# Fitting a nanobody to an ArsR-type helix-turn-helix protein

The surface this nanobody covers is a patchwork of helices and loops, where acidic side chains lie beside small hydrophobic patches of isoleucine, leucine, valine and proline. It belongs to an HTH arsR-type domain-containing protein from unclassified Flavobacteriales. Nothing here is measured in the lab: the structures and the effects on binding are all computed predictions.

Target sequence: MINKDNRITQTASLLKAIGHPIRVDIILCLSQNRNMTVTELCNTLDVPQPILSLHLGVLRKLNVLAVKKSGKRSIYSVLDISVKQIINIIYHTRISN

Starting nanobody: QVQLQESGGGLVQAGGSLRLSCTYSGQIGRNYRFGWFRQAPGKERETVATISRAYGFTQYADAVKGRFTISRDNAKDTVYLEMNSLKPEDTAVYYCASRDPSYDTLPFTNWGQGTQVTVSS

Folding the sequences together gives this model.
């Protein structure tokens, strides 16, 4: 009972956290382009870097995204495959227009 | 190809107001950015204001902050520049432009023909 209630709350919190338009955009973009730097994401999504960095931080803390340092560049990718699959299913099969 | 057409330019007295419109046509992606630029005689073309299509993030040149407002109406395929407290130094040809999204910095690649704004003292 208690473990099941905790998992329900954690699931709801995760969905709430990824339910921002910019965060959905990030997940979709990284699904298409596998690995991207912050600069590449900013340019592709047309989002200012300070704002994008806040959203990237939210997704990283939730273990939805992973970050890898390559020199001075931070390279982001999708870590949570379940989140990737859920977002892509909703975007491509349930939302047609 | 994205096509852009400016309107709303004209002659206005200093301290006055003017609203420029830019209608666009063609297949426009979600992540396009639009901008207003201006070029006075003998000067280089400069950025006035830009706006993201998807999220509405704006940027303004320092010279126009607090006086000009860029906005967009995605339902009407239109970008606006509302210009208030106009000064003679705002006299220029104003251009609307769009930037197609890419990974790296792409220049604004689609340009309108421009509309003249003249501010008399």
């Amino acid at each position: 009972m208690i473990n099941k209630d905790n998992r329900i709350t954690q699931t709801a919190s995760l969905l709430k956290a990824i339910g921002h338009p910019i965060r959905v955009d990030i997940i979709l973009c990284l699904s298409q382009n596998r690995n991207m730097t912050v600069t590449e994401l900013c340019n592709t999504l047309d989002v200012p870097q300070p704002i994008l960095s806040l959203h990237l931080g939210v997704l990283r803390k939730l273990n939805v995204l992973a970050v890898k340092k390559s020199g001075k560049r931070s390279i982001y990718s999708v870590l949570d495959i379940s989140v990737k699959q859920i977002i892509n299913i909703i975007y491509h099969t349930r939302i047609s227009n | 190809q994205v096509q852009l057409q400016e309107s709303g330019g004209g002659l206005v007295q200093a301290g006055g107001s003017l609203r420029l419109s830019c209608t666009y046509s063609g297949q426009i992606g979600r992540n396009y950015r639009f901008g207003w630029f201006r070029q006075a005689p003998g000067k280089e073309r400069e950025t006035v204001a830009t706006i993201s299509r998807a999220y509405g993030f704006t940027q303004y040149a320092d010279a126009v902050k607090g006086r000009f407002t860029i906005s967009r109406d995605n339902a009407k395929d239109t970008v606006y520049l509302e210009m208030n407290s106009l000064k003679p130094e705002d006299t220029a040809v104003y251009y609307c432009a769009s930037r197609d999204p890419s990974y790296d910095t792409l220049p604004f690649t689609n340009w309108g023909q421009g509309t003249q704004v003249t501010v008399s003292s």

Residues are numbered sequentially along each chain, without an antibody numbering scheme. At the outset, the binder's R30 in CDR1 forms a salt bridge with target D25, while R33 in CDR1 and R99 in CDR3 both pair with target D46. From CDR2, Y55 rests on target P21, I22 and V47 and hydrogen bonds to D25, with F57 packed nearby.

Each mutant is built on the working design, the best so far, and compared with it.

## S102R

Binder S102, in CDR3, only grazes target N43 and T44. With arginine in its place, the mutant ranks about the same. The longer side chain finds no lasting partner, so its charge probably goes unused, and serine stays.

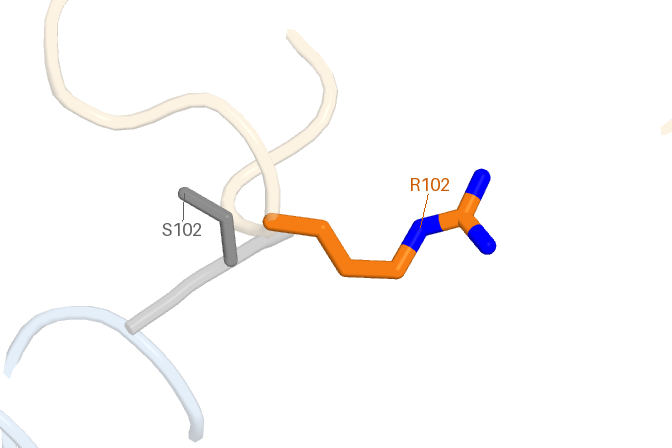
S102R in close-up, with the old side chain gray, the new one orange, and no target residue (blue in these views) near enough to draw. Each close-up shows one of several predicted models, with close polar atoms joined by dashes; the text follows the consensus of the predictions, so the two can differ.

## D104R/L106P

Both substitutions are in CDR3, where D104 brushes target N43 and L106 has no consistent contact. The pair ranks higher and becomes the working design.

R104 still only brushes N43 and P106 makes no regular contact, so the contacts don't explain the gain. Trading a negative charge for a positive one may suit this acidic surface, and proline may stiffen the loop, but neither substitution is tested alone.

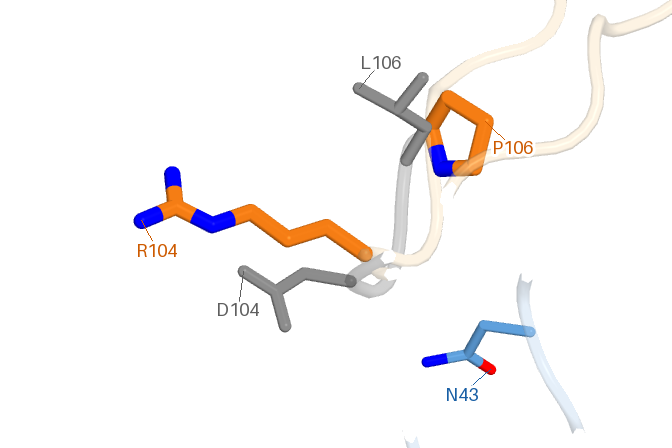
D104R/L106P beside target N43.

## Y103F

Y103, also in CDR3, lies against target E40, and its backbone hydrogen bonds to N43. Removing its hydroxyl leaves computed binding essentially unchanged.

F103 keeps those contacts and adds packing on target N33 and M36, while binder Y55 loses touch with target P21. These shifts may offset each other. The working design keeps tyrosine.

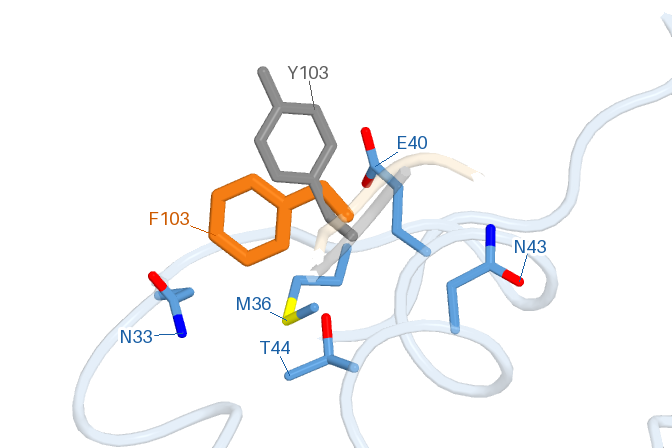
Y103F with target N33, M36, E40, N43 and T44.

## N31F

In the working design, N31 of CDR1 sits against target L45. Phenylalanine here sends computed binding up, and the substitution is carried forward.

The ring spans target D25, T44 and L45, probably burying more surface than the small, polar asparagine can. The gain comes despite losses elsewhere: binder Y55 leaves target P21, and binder Y103 gives up its contacts with E40 and N43.

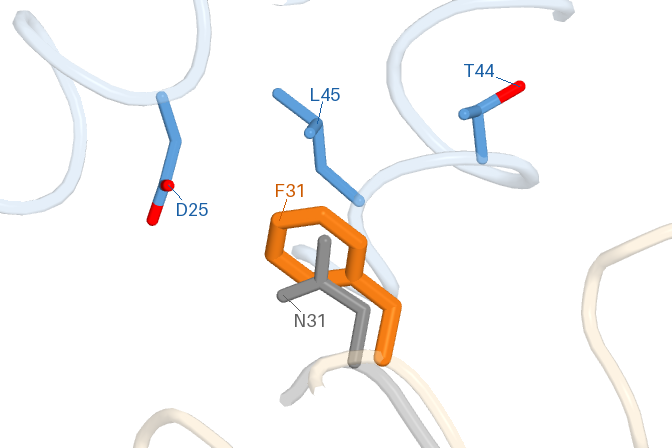
N31F with target D25, T44 and L45.

## F57Y

F57 in CDR2 covers a hydrophobic patch made of target I22, V47, P48 and I51. The tyrosine mutant ranks lower.

Y57 holds on to V47, P48 and I51 but loses I22. A hydroxyl is costly to bury without a hydrogen-bonding partner, which may push the ring off part of the patch. Phenylalanine stays.

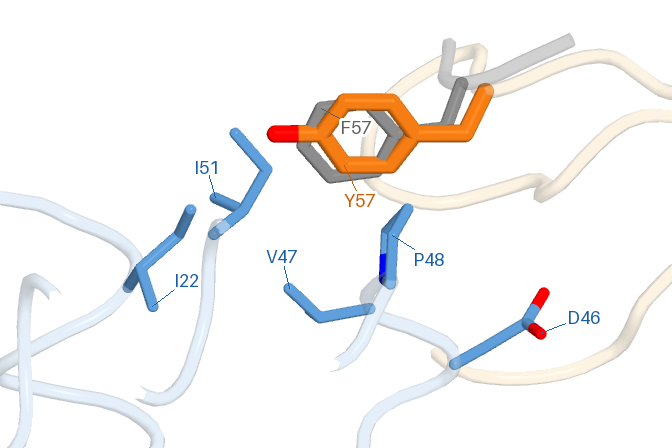
F57Y with target I22, D46, V47, P48 and I51.

## R33K

Binder R33 packs against target D46 and forms a salt bridge with it. Swapping in lysine preserves the charge, yet computed binding drops sharply, and the mutant is set aside.

K33 makes the same kinds of contact, so these alone don't account for the drop. One possibility is that arginine's flat guanidinium group, able to donate several hydrogen bonds, holds the carboxylate in a way that lysine's single amine cannot.

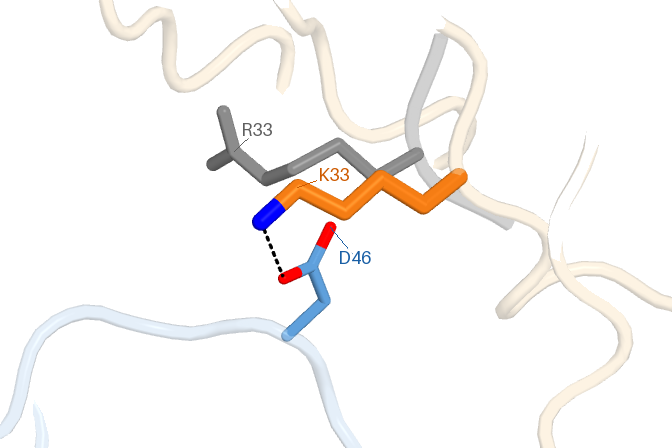
R33K beside target D46.

## P101L

P101 in CDR3 rests on target T44. With leucine there, the design ranks far lower.

The mutant has no reliably predicted placement on the target, so its contacts can't be interpreted. Proline restricts the backbone and may hold CDR3 in a useful shape, or leucine may simply be too bulky. Proline is retained.

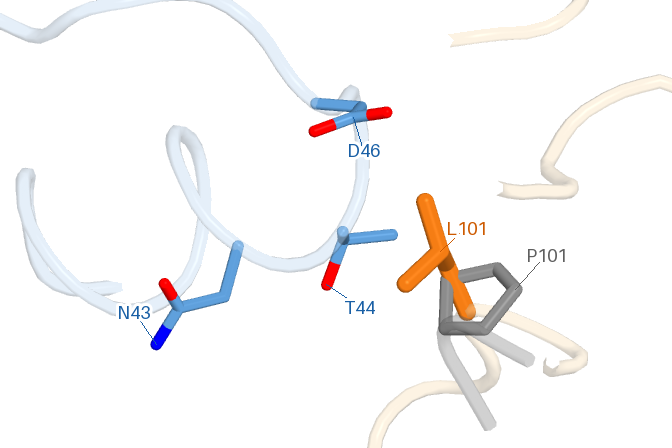
P101L with target N43, T44 and D46.

## F31L

This substitution replaces the ring lying across target D25, T44 and L45 with a branched aliphatic side chain. Computed binding falls steeply.

L31 reaches only L45, much as asparagine did. Hydrophobicity alone therefore seems insufficient, and the breadth of the ring is probably what counts. F31 remains.

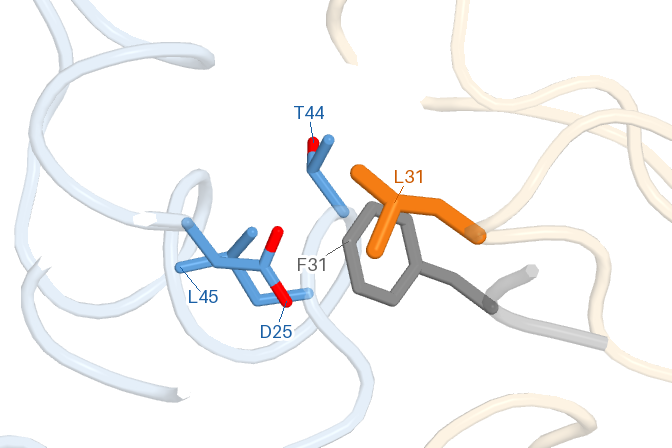
F31L with target D25, T44 and L45.

## F31L/Y32R

Here leucine again replaces the ring on target D25, T44 and L45, and arginine replaces neighboring Y32, which only skims target D46. This mutant ranks far below the working design and is discarded.

The interface rearranges. L31 has no stable contact, and R32 forms a salt bridge with target D25 while binder R30 loses its own. Binder Y55 regains target P21, S102 makes a backbone hydrogen bond with T44, and Y103 hydrogen bonds to N33. Since F31L alone causes a large drop, the missing ring could be explanation enough, and the effect of Y32R itself is unclear.

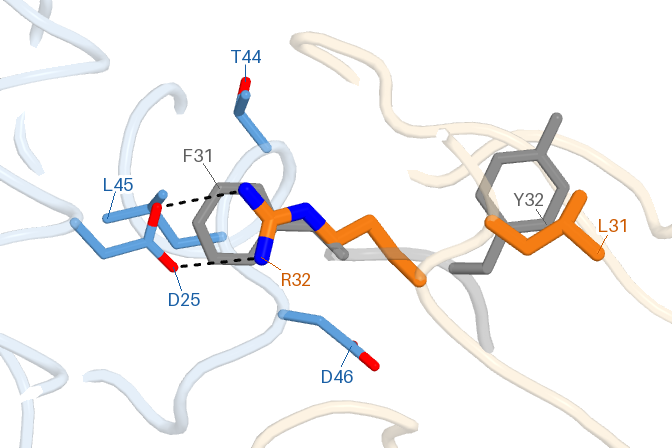
F31L/Y32R with target D25, T44, L45 and D46, the old binder overlaid on the new pose.

## Y103R

Since N31F was adopted, Y103 has had no persistent contact with the target. Arginine at this position ranks higher and joins the working design.

R103 forms a salt bridge with target E40, hydrogen bonds to N33 and the backbone of N35, and packs along N33, M36 and E40. Its own backbone hydrogen bonds to N43, and binder S102 gains a backbone-to-backbone hydrogen bond with target T44. Phenylalanine packed on the same residues in an earlier background without benefit, which suggests that arginine's charge and hydrogen bonds make the difference.

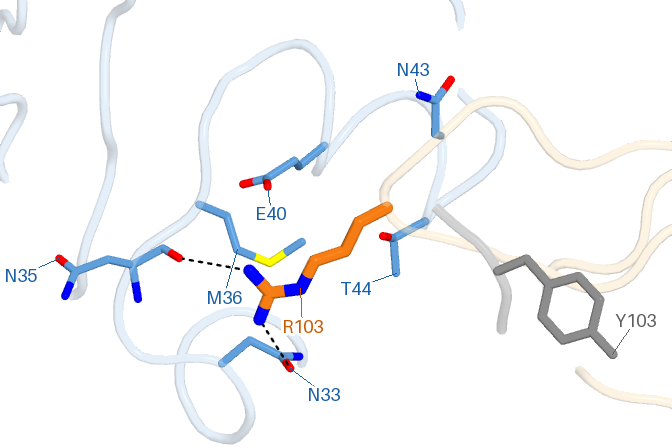
Y103R with target N33, N35, M36, E40, N43 and T44, the old binder overlaid on the new pose.

## R33K with R103 in place

Binder R33 still packs and pairs with target D46 in the updated design, where lysine is now tried again. Once more, computed binding goes down by a wide margin.

K33 retains both the packing and the salt bridge. The added contacts in CDR3 apparently cannot make up for whatever arginine supplies here, so R33 stays.

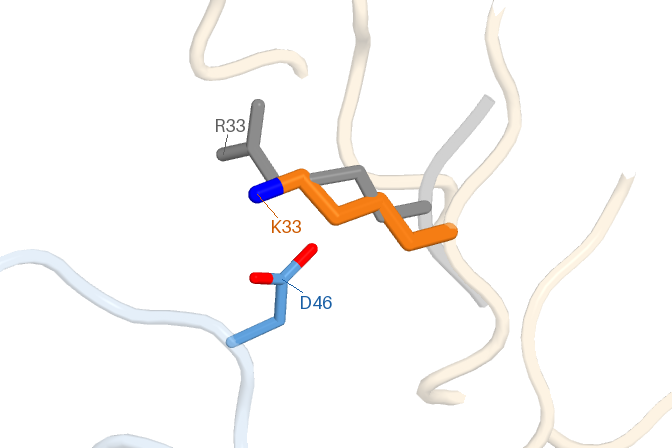
R33K next to target D46.

## G29F/R33K

G29 in CDR1 makes no regular contact with the target, and its substitution accompanies lysine in place of the arginine on target D46. Together they rank much lower, and neither is kept.

F29 finds nothing to settle against, K33 still pairs with D46, and binder P101 loses its packing on target T44. R33K alone could account for the result, so little can be said about G29F.

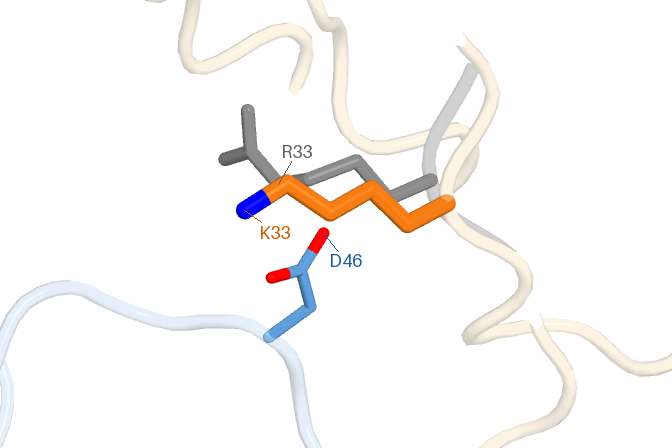
The R33K substitution of this mutant, with target D46.

## Y32A

Binder Y32 makes only glancing contact with target D46. Cutting it back to alanine makes no appreciable difference to the ranking.

A32 has the same marginal contact, and binder R103 loses its hydrogen bond to the backbone of target N35. The ring at 32 seems to contribute little, unlike its neighbor at 31. With nothing gained, tyrosine stays.

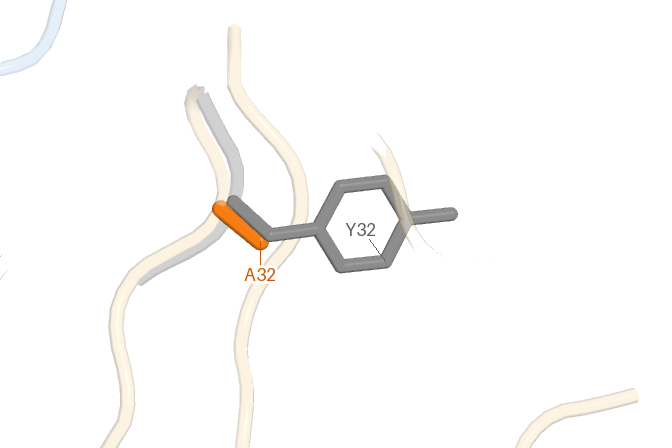
Y32A, with no target residue near enough to draw.

## R33K/R53L

R33 is paired with target D46, whereas R53 in CDR2 has no lasting contact. Replacing them with lysine and leucine brings a large fall in computed binding.

The predicted arrangement of the complex is too uncertain to read contacts from. R33K is damaging by itself, so the share due to R53L is unknown. Both arginines remain.

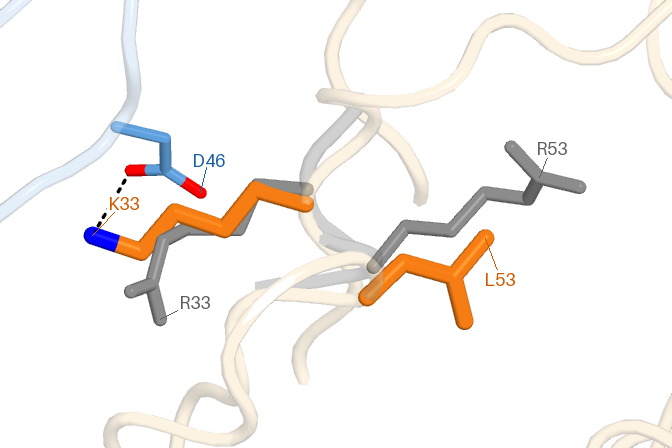
R33K/R53L with target D46.

## P107E

P107 in CDR3 has no consistent contact with the target. The glutamate mutant ranks lower and is not adopted.

E107 doesn't engage the target either, but the loop's other contacts thin out. Binder S102 loses its backbone hydrogen bond with target T44, and R103 loses both the N35 hydrogen bond and its packing on M36. Proline may support the loop's shape from a distance, and an added negative charge may also be unwelcome near this surface.

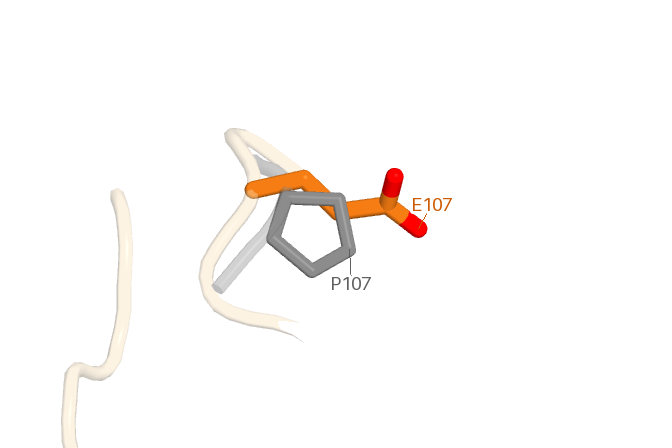
P107E, with no target residue within drawing range.

## T105S

T105 in CDR3 lightly touches target N43. Computed binding holds level when it becomes serine. S105 makes the same faint contact, suggesting that threonine's methyl group matters little, and the working design is unchanged.

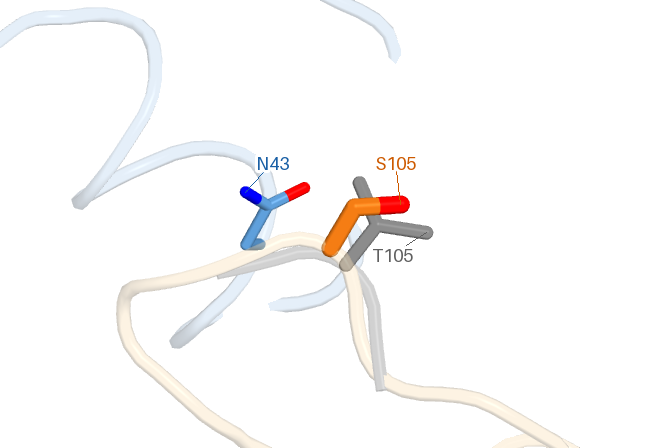
T105S beside target N43.

## The final design

The best design overall carries N31F/Y103R/D104R/L106P. It ranks far higher than the starting nanobody, although its interface is predicted with only moderate confidence.

Final nanobody: QVQLQESGGGLVQAGGSLRLSCTYSGQIGRFYRFGWFRQAPGKERETVATISRAYGFTQYADAVKGRFTISRDNAKDTVYLEMNSLKPEDTAVYYCASRDPSRRTPPFTNWGQGTQVTVSS

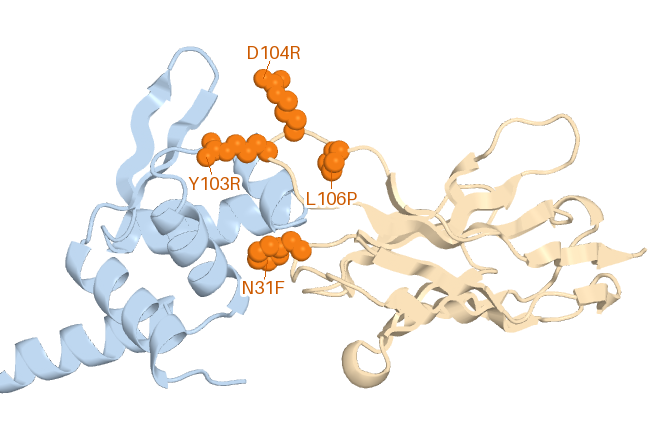
The whole final complex, with the target pale blue, the binder pale orange and the side chains that differ from the start as orange spheres.

## What this target wants from a binder

The predictions favor arginines facing the target's acidic residues: binder R30 at D25, R33 and R99 at D46, and R103 at E40. The evidence is most direct for positions 33 and 103, since R30 and R99 are never substituted.

They also favor aromatic rings on the hydrophobic patches, with binder F31 across target D25, T44 and L45, and F57 on I22, V47, P48 and I51. Binder Y55, also untested, adds packing and a hydrogen bond to D25. In CDR3, the prolines at 101 and 107 appear worth keeping, as does the R104/P106 pair, possibly for loop shape or charge.

The substitutions to avoid, by these predictions, are lysine at 33, leucine at 31 or 101, tyrosine at 57 and glutamate at 107. Positions 32, 102 and 105 tolerate the single changes tried but gain nothing from them. Extra positive charge is not automatically rewarded, and its clearest modelled benefit comes where the side chain reaches an acidic partner.